Side-chain recognition between a nanobody and a ferritin-like protein

The target was a ferritin-like domain-containing protein from Alphaproteobacteria.

Target sequence: MAKASTLKEYPTDLTKAEDHIKAVCERMRDYGKKVREAIDTTDEAGDADTADLFTAASRTADKDLWFMESHLE

Starting nanobody, numbered sequentially along the chain: EVQLVESGGGLVQAGGSLRLSCAASGSDLSEHPNRWYRQAPGKQRELVASIRKSGGTSYVDSVKGRFTISRDNAENTLYLQMNSLKPEDTAVYYCWDRDLGDYVVEYWGQGTQVTVSS

Predicted complex (target, then binder):
């Protein structure tokens, strides 16, 4: 992850850093939703191996999102 | 807290039958795919049978025609009917459930031992 101070020209503007973190979290949430949809789709098609691959990707995305969300509290 | 509790394992002679049960609490099995896995000593855990949310089933080739996975939604219980058992079916059998709510969560039972003597 980039340091908060690498965002834009301000060194300590907390509001702008929060806005960037919120935008990343929103994109990560959208990605997570798409991956979970892929798990359902592939599982129902009988492709358990691909569903398990998407499950692993979903877990990684959830961990990364949880880490990012902790910066908003 | 989700619990999956397997039962029905035991010692059986080759050619015999066992019915494994997995009682679930805290999770609605009918809303998720469910599976039976097994692990023989010194081997990796392997998929044996799966039942999809829609009810469709799949089996590993070595058990097709001998094992049947089913789910009783009213009792929230997953079953594995094992017929024509062979010594190579000897393993610890595990129940598995995957919940896709806000997060992906996989739940495992503690396992039940199946031993098939020749």
């Amino acid at each position: 992850m980039a340091k908060a101070s690498t965002l834009k020209e301000y060194p300590t503007d907390l509001t702008k850093a929060e806005d960037h973190i919120k935008a990343v979290c929103e994109r990560m949430r959208d990605y997570g939703k798409k991956v979970r949809e892929a798990i359902d789709t592939t599982d129902e098609a009988g492709d358990a191996d691909t569903a398990d691959l998407f499950t692993a990707a979903s877990r990684t995305a959830d961990k990364d999102l949880w880490f990012m969300e902790s910066h908003l509290e | 807290e989700v619990q999956l509790v397997e039962s029905g394992g035991g010692l059986v002679q080759a050619g015999g039958s066992l019915r494994l049960s997995c009682a679930a609490s805290g999770s609605d099995l009918s809303e998720h795919p469910n599976r039976w896995y097994r692990q023989a000593p010194g081997k990796q855990r392997e998929l044996v049978a799966s039942i999809r949310k829609s009810g469709g089933t799949s089996y590993v080739d070595s058990v097709k025609g001998r094992f049947t996975i089913s789910r009783d939604n009213a009792e929230n219980t997953l079953y594995l009917q094992m017929n024509s058992l062979k010594p190579e079916d000897t393993a610890v059998y595990y129940c598995w459930d995957r919940d896709l709510g806000d997060y992906v969560v996989e739940y495992w039972g503690q396992g039940t031992q199946v031993t098939v003597s020749s």

All structures and binding effects described here are computed estimates that would need to be confirmed by experiment.

The first variant carried V104E in the binder's CDR3, and its predicted binding was weaker than that of the starting baseline. Valine had packed against the target's R36 and S58. With glutamate there was no reliable pose, perhaps because a charge was costly to bury in that space, even near an arginine.

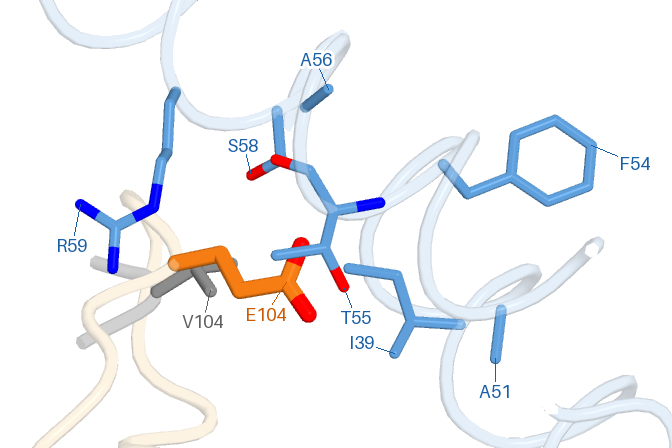
V104E laid onto the earlier pose near target I39, T55, S58 and R59, with the old side chain gray, the new one orange and the target's residues blue. These views use one predicted model apiece and draw its polar contacts as dashes; the description keeps to bonds found in a majority of the models.

P33I, in CDR1, weakened predicted binding. Proline had rested against the target's D43, and the variant could not be placed with confidence. A branched hydrocarbon may have fitted poorly beside that carboxylate.

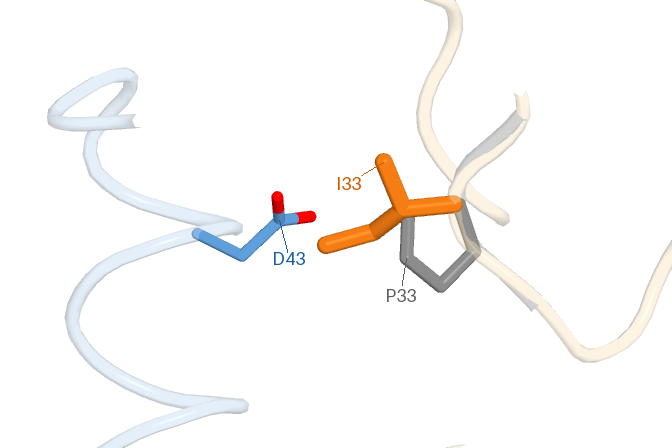
P33I laid onto the earlier pose beside target D43.

With E31I, also in CDR1, predicted binding was stronger, and this variant became the baseline. Neither side chain touched the target steadily, so contacts did not explain the gain. Removing a negative charge may have eased the approach to an acidic surface.

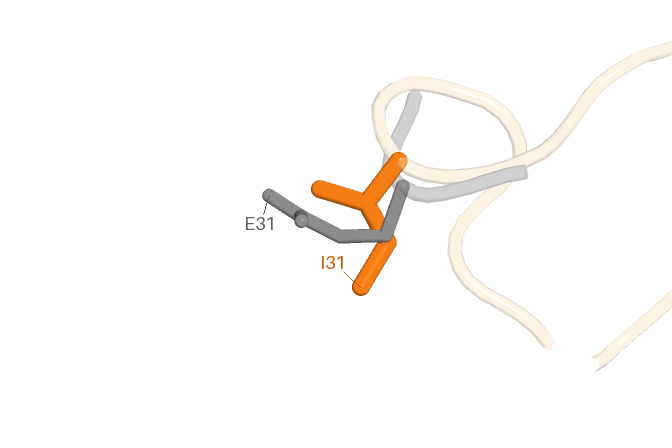
E31I, with no target residue close enough to be drawn.

R98S, in CDR3, made predicted binding much weaker. Arginine had formed salt bridges with the target's D43 and D52, hydrogen-bonded to T55 and packed on I39. Serine lacked the reach and charge for that work, a likely reason why no dependable pose emerged.

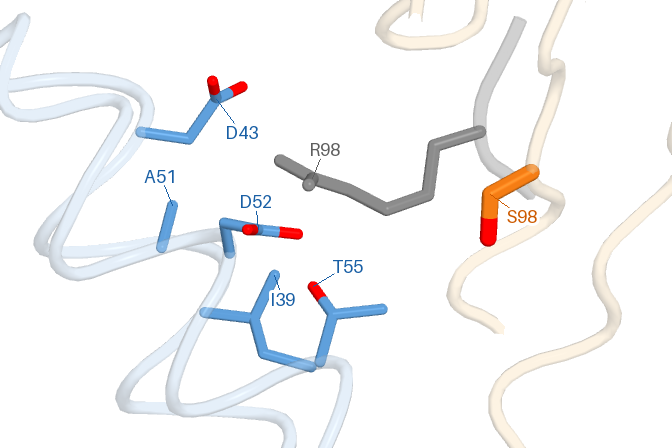
R98S with target I39, D43, A51, D52 and T55.

P33H left predicted binding about the same. Histidine kept the packing on the target's D43, extended it to E44 and hydrogen-bonded to D40. The binder's R35 gained contact with target A48, but its K53 lost a backbone hydrogen bond to E44. These changes may have cancelled, and the swap was not kept.

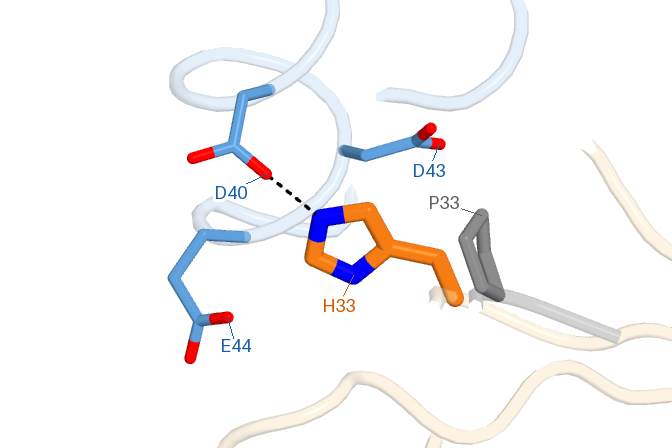
P33H with target D40, D43 and E44.

Predicted binding was essentially unchanged by D102G in CDR3. A backbone hydrogen bond to the target's R36 gave way to a glancing contact, suggesting that the bond contributed little. The baseline retained aspartate.

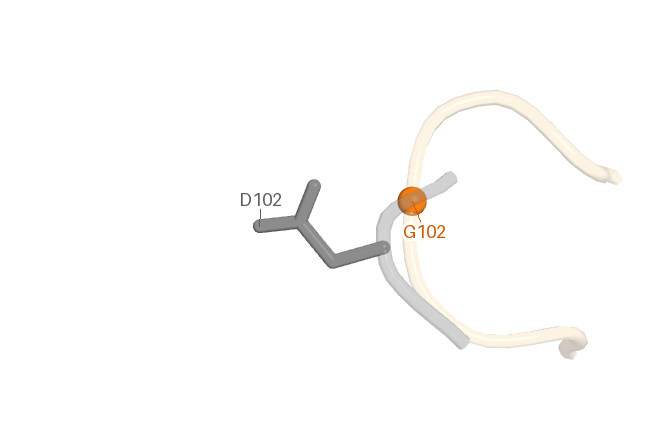
D102G, with no target residue near enough to show.

R52S, in CDR2, made little difference to predicted binding. Arginine had lain against the target's D43, E44 and G46 without forming a salt bridge. Serine touched only E44 but hydrogen-bonded to it, while the binder's R35 picked up target A48. The trade appeared even, and the baseline stood.

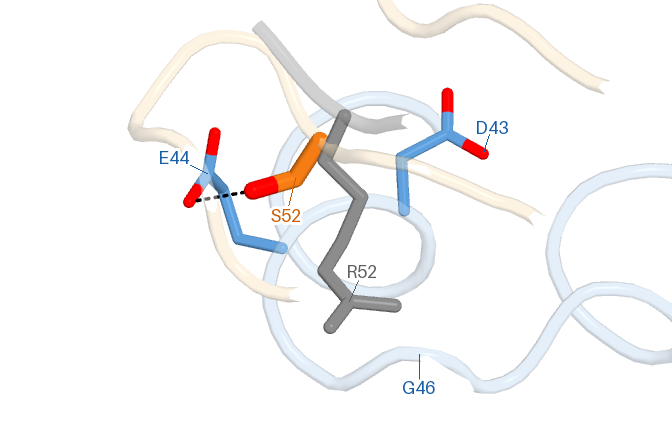
R52S with target D43, E44 and G46.

The combination P33H/S58Y/Y103L gave much weaker predicted binding. In the baseline, the binder's P33 had packed on target D43, its S58 in CDR2 had no steady partner, and its Y103 in CDR3 had packed on target D62. The variant had no trustworthy pose. Histidine had been tolerated alone, which pointed toward the other swaps or the combination itself.

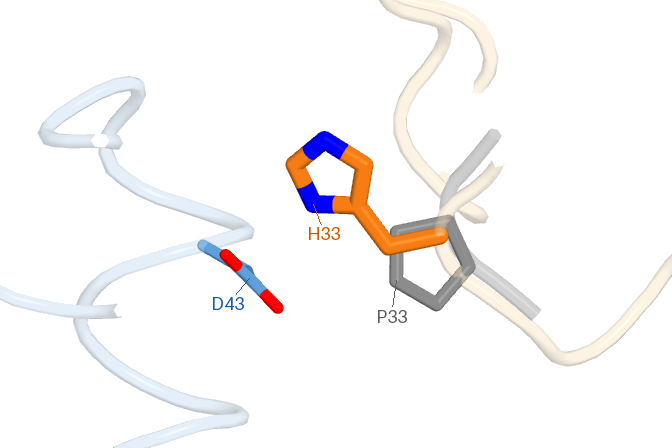
P33H, from the triple variant, beside target D43.

Predicted binding was also much weaker for R35F/R98K/G101P, which yielded no credible pose. The binder's R35 in CDR1 and R98 had both formed salt bridges with target D43 and D52, while its G101 only grazed R36. Phenylalanine removed a charge, lysine offered fewer hydrogen-bond donors than arginine, and proline restricted the CDR3 backbone. Any of these could have contributed.

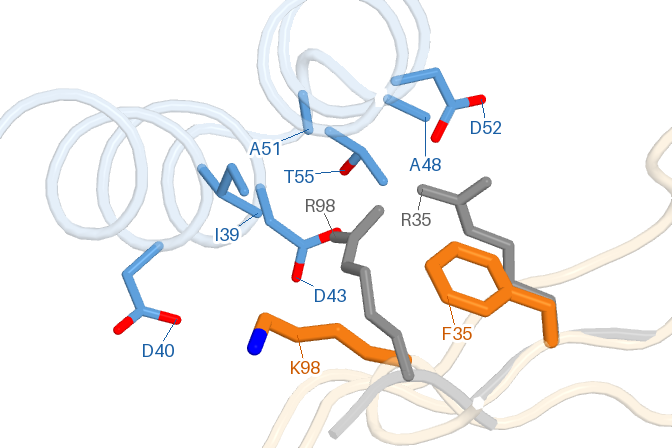
R35F and R98K laid onto the earlier pose, with target residues including D43, D52 and T55.

S54Y, in CDR2, led to weaker predicted binding. Serine had hydrogen-bonded to the target's E44 through both backbone and side chain. Tyrosine's hydroxyl lies much farther from the backbone and probably could not reproduce that close grip. The variant's placement was uncertain.

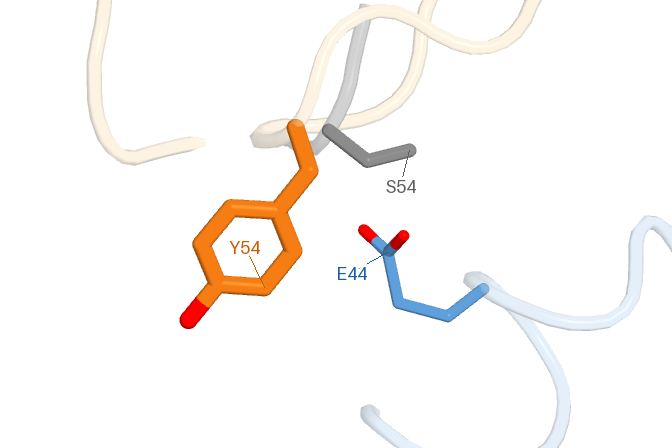
S54Y beside target E44.

For R52Y, predicted binding was much weaker. No convincing pose replaced the one in which arginine lay along the target's D43, E44 and G46. Since both flexible arginine and small serine were accommodated, the rigid ring may have crowded this helix end.

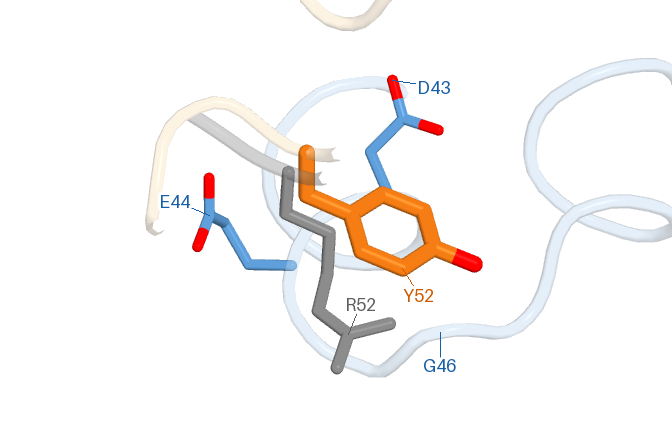
R52Y with target D43, E44 and G46.

V104G weakened predicted binding sharply. In this baseline valine packed on the target's T55, and without it the pose was unresolved. Taken with the glutamate result, this suggested that the position needed some nonpolar bulk, although glycine may also have loosened the loop.

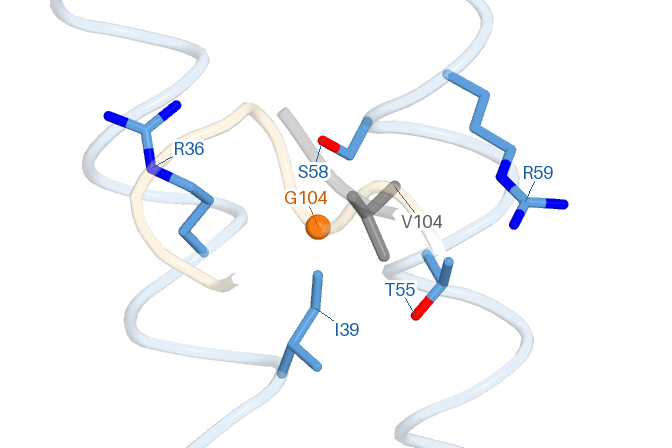
V104G with target R36, I39, T55, S58 and R59.

The variant R52S/L100V/E106D showed stronger predicted binding and became the baseline. Serine again hydrogen-bonded to the target's E44. In CDR3, V100 packed on target R36 and D40, where leucine had touched I39 and D40. The shorter D106 kept the salt bridge to target R59, gave up packing on it, and no longer sat close to the like charge of target D52. The binder's R35 and R98 gained packing on A48 and T55 respectively, while its K53 lost the backbone bond to E44. Relief of repulsion was a plausible benefit, but no single swap could be credited.

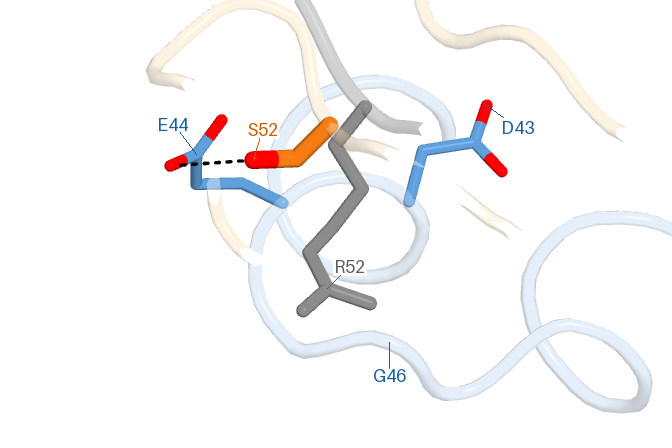
R52S, from the triple variant, with target D43, E44 and G46.

S58Y on its own strengthened predicted binding and was carried forward. The binder's serine had only brushed target G46. Tyrosine reached far enough to pack on A45 and G46 and hydrogen-bond to the backbone of E44. Those small residues probably left room for a ring to lie close to the main chain. Tyrosine here was therefore not always harmful, despite the earlier triple variant.

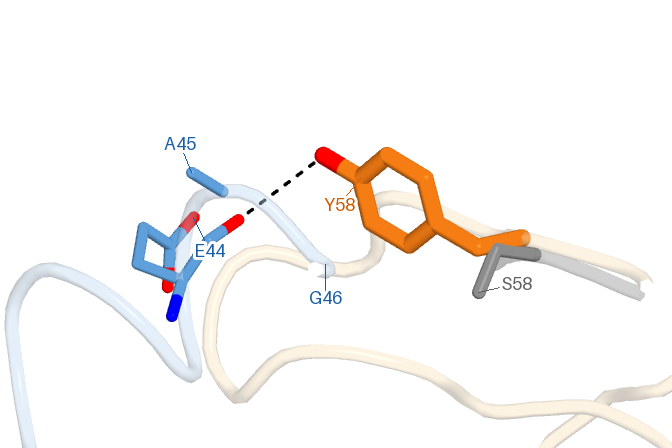
S58Y with target E44, A45 and G46.

When P33H was made on this baseline, predicted binding was stronger, and the swap was kept. As before, histidine hydrogen-bonded to the target's D40 and packed on D43 and E44. This time the binder's K53 gained a salt bridge to D40, and its Y58 added packing on E44. The K53 backbone bond had already gone, so a formerly neutral swap may now have brought its benefits without that cost.

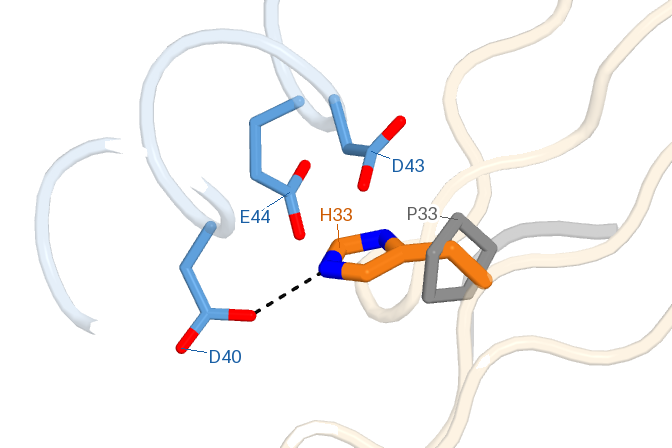
P33H in the updated binder, with target D40, D43 and E44.

H33N/D102M/Y103K resulted in weaker predicted binding and was set aside. Asparagine hydrogen-bonded to the target's D40 and D43 but lost the packing on E44. M102 made a backbone bond to target R36, which aspartate had by then only skimmed. K103 scarcely reached R36 or D62, whereas tyrosine had packed on D62, and the binder's R98 lost contact with target I39. The added hydrogen bonds apparently did not repay the lost packing, though the swaps were not separated.

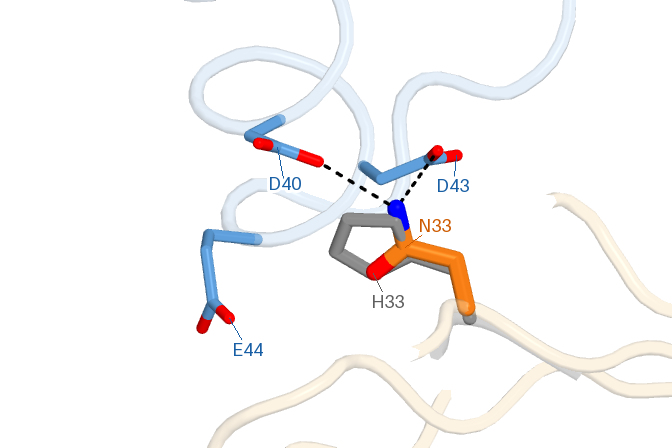
H33N, from the triple variant, with target D40, D43 and E44.

The best design carried E31I/P33H/R52S/S58Y/L100V/E106D. Its predicted binding was much stronger than at the start, and its interface was modelled with moderate confidence.

Final nanobody sequence: EVQLVESGGGLVQAGGSLRLSCAASGSDLSIHHNRWYRQAPGKQRELVASISKSGGTYYVDSVKGRFTISRDNAENTLYLQMNSLKPEDTAVYYCWDRDVGDYVVDYWGQGTQVTVSS

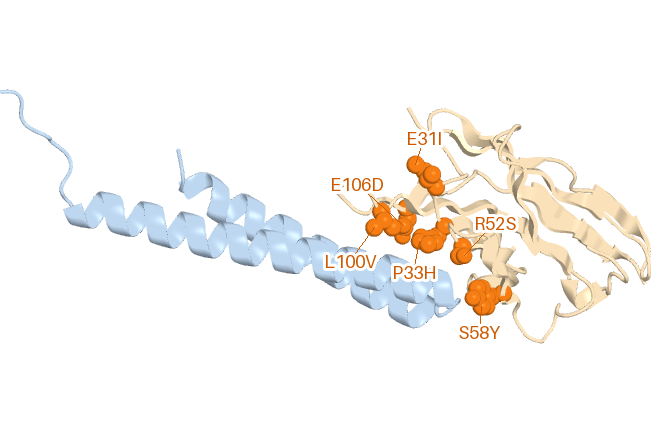
The final complex, with the target pale blue, the binder pale orange and the side chains that differ from the start as orange spheres.

Against this largely acidic, helical site, the predictions favored arginines at binder positions 35 and 98 to pair with target D43 and D52, with the clearest evidence for R98. Around target D40 and E44 they favored hydrogen-bonding partners: histidine at 33 once the surrounding swaps were in place, lysine at 53, and small serines at 54 and 52, although arginine served about as well at 52. Tyrosine suited position 58, over target A45 and G46. In CDR3, the preferred design had compact nonpolar side chains at 100 and 104, tyrosine at 103 against target D62, and a short acid at 106 facing R59. Isoleucine was preferred to glutamate at 31, outside the direct interface. The changes to avoid, on these predictions, were removing R98, placing tyrosine at 52 or 54 or isoleucine at 33, and putting an acid or glycine at 104.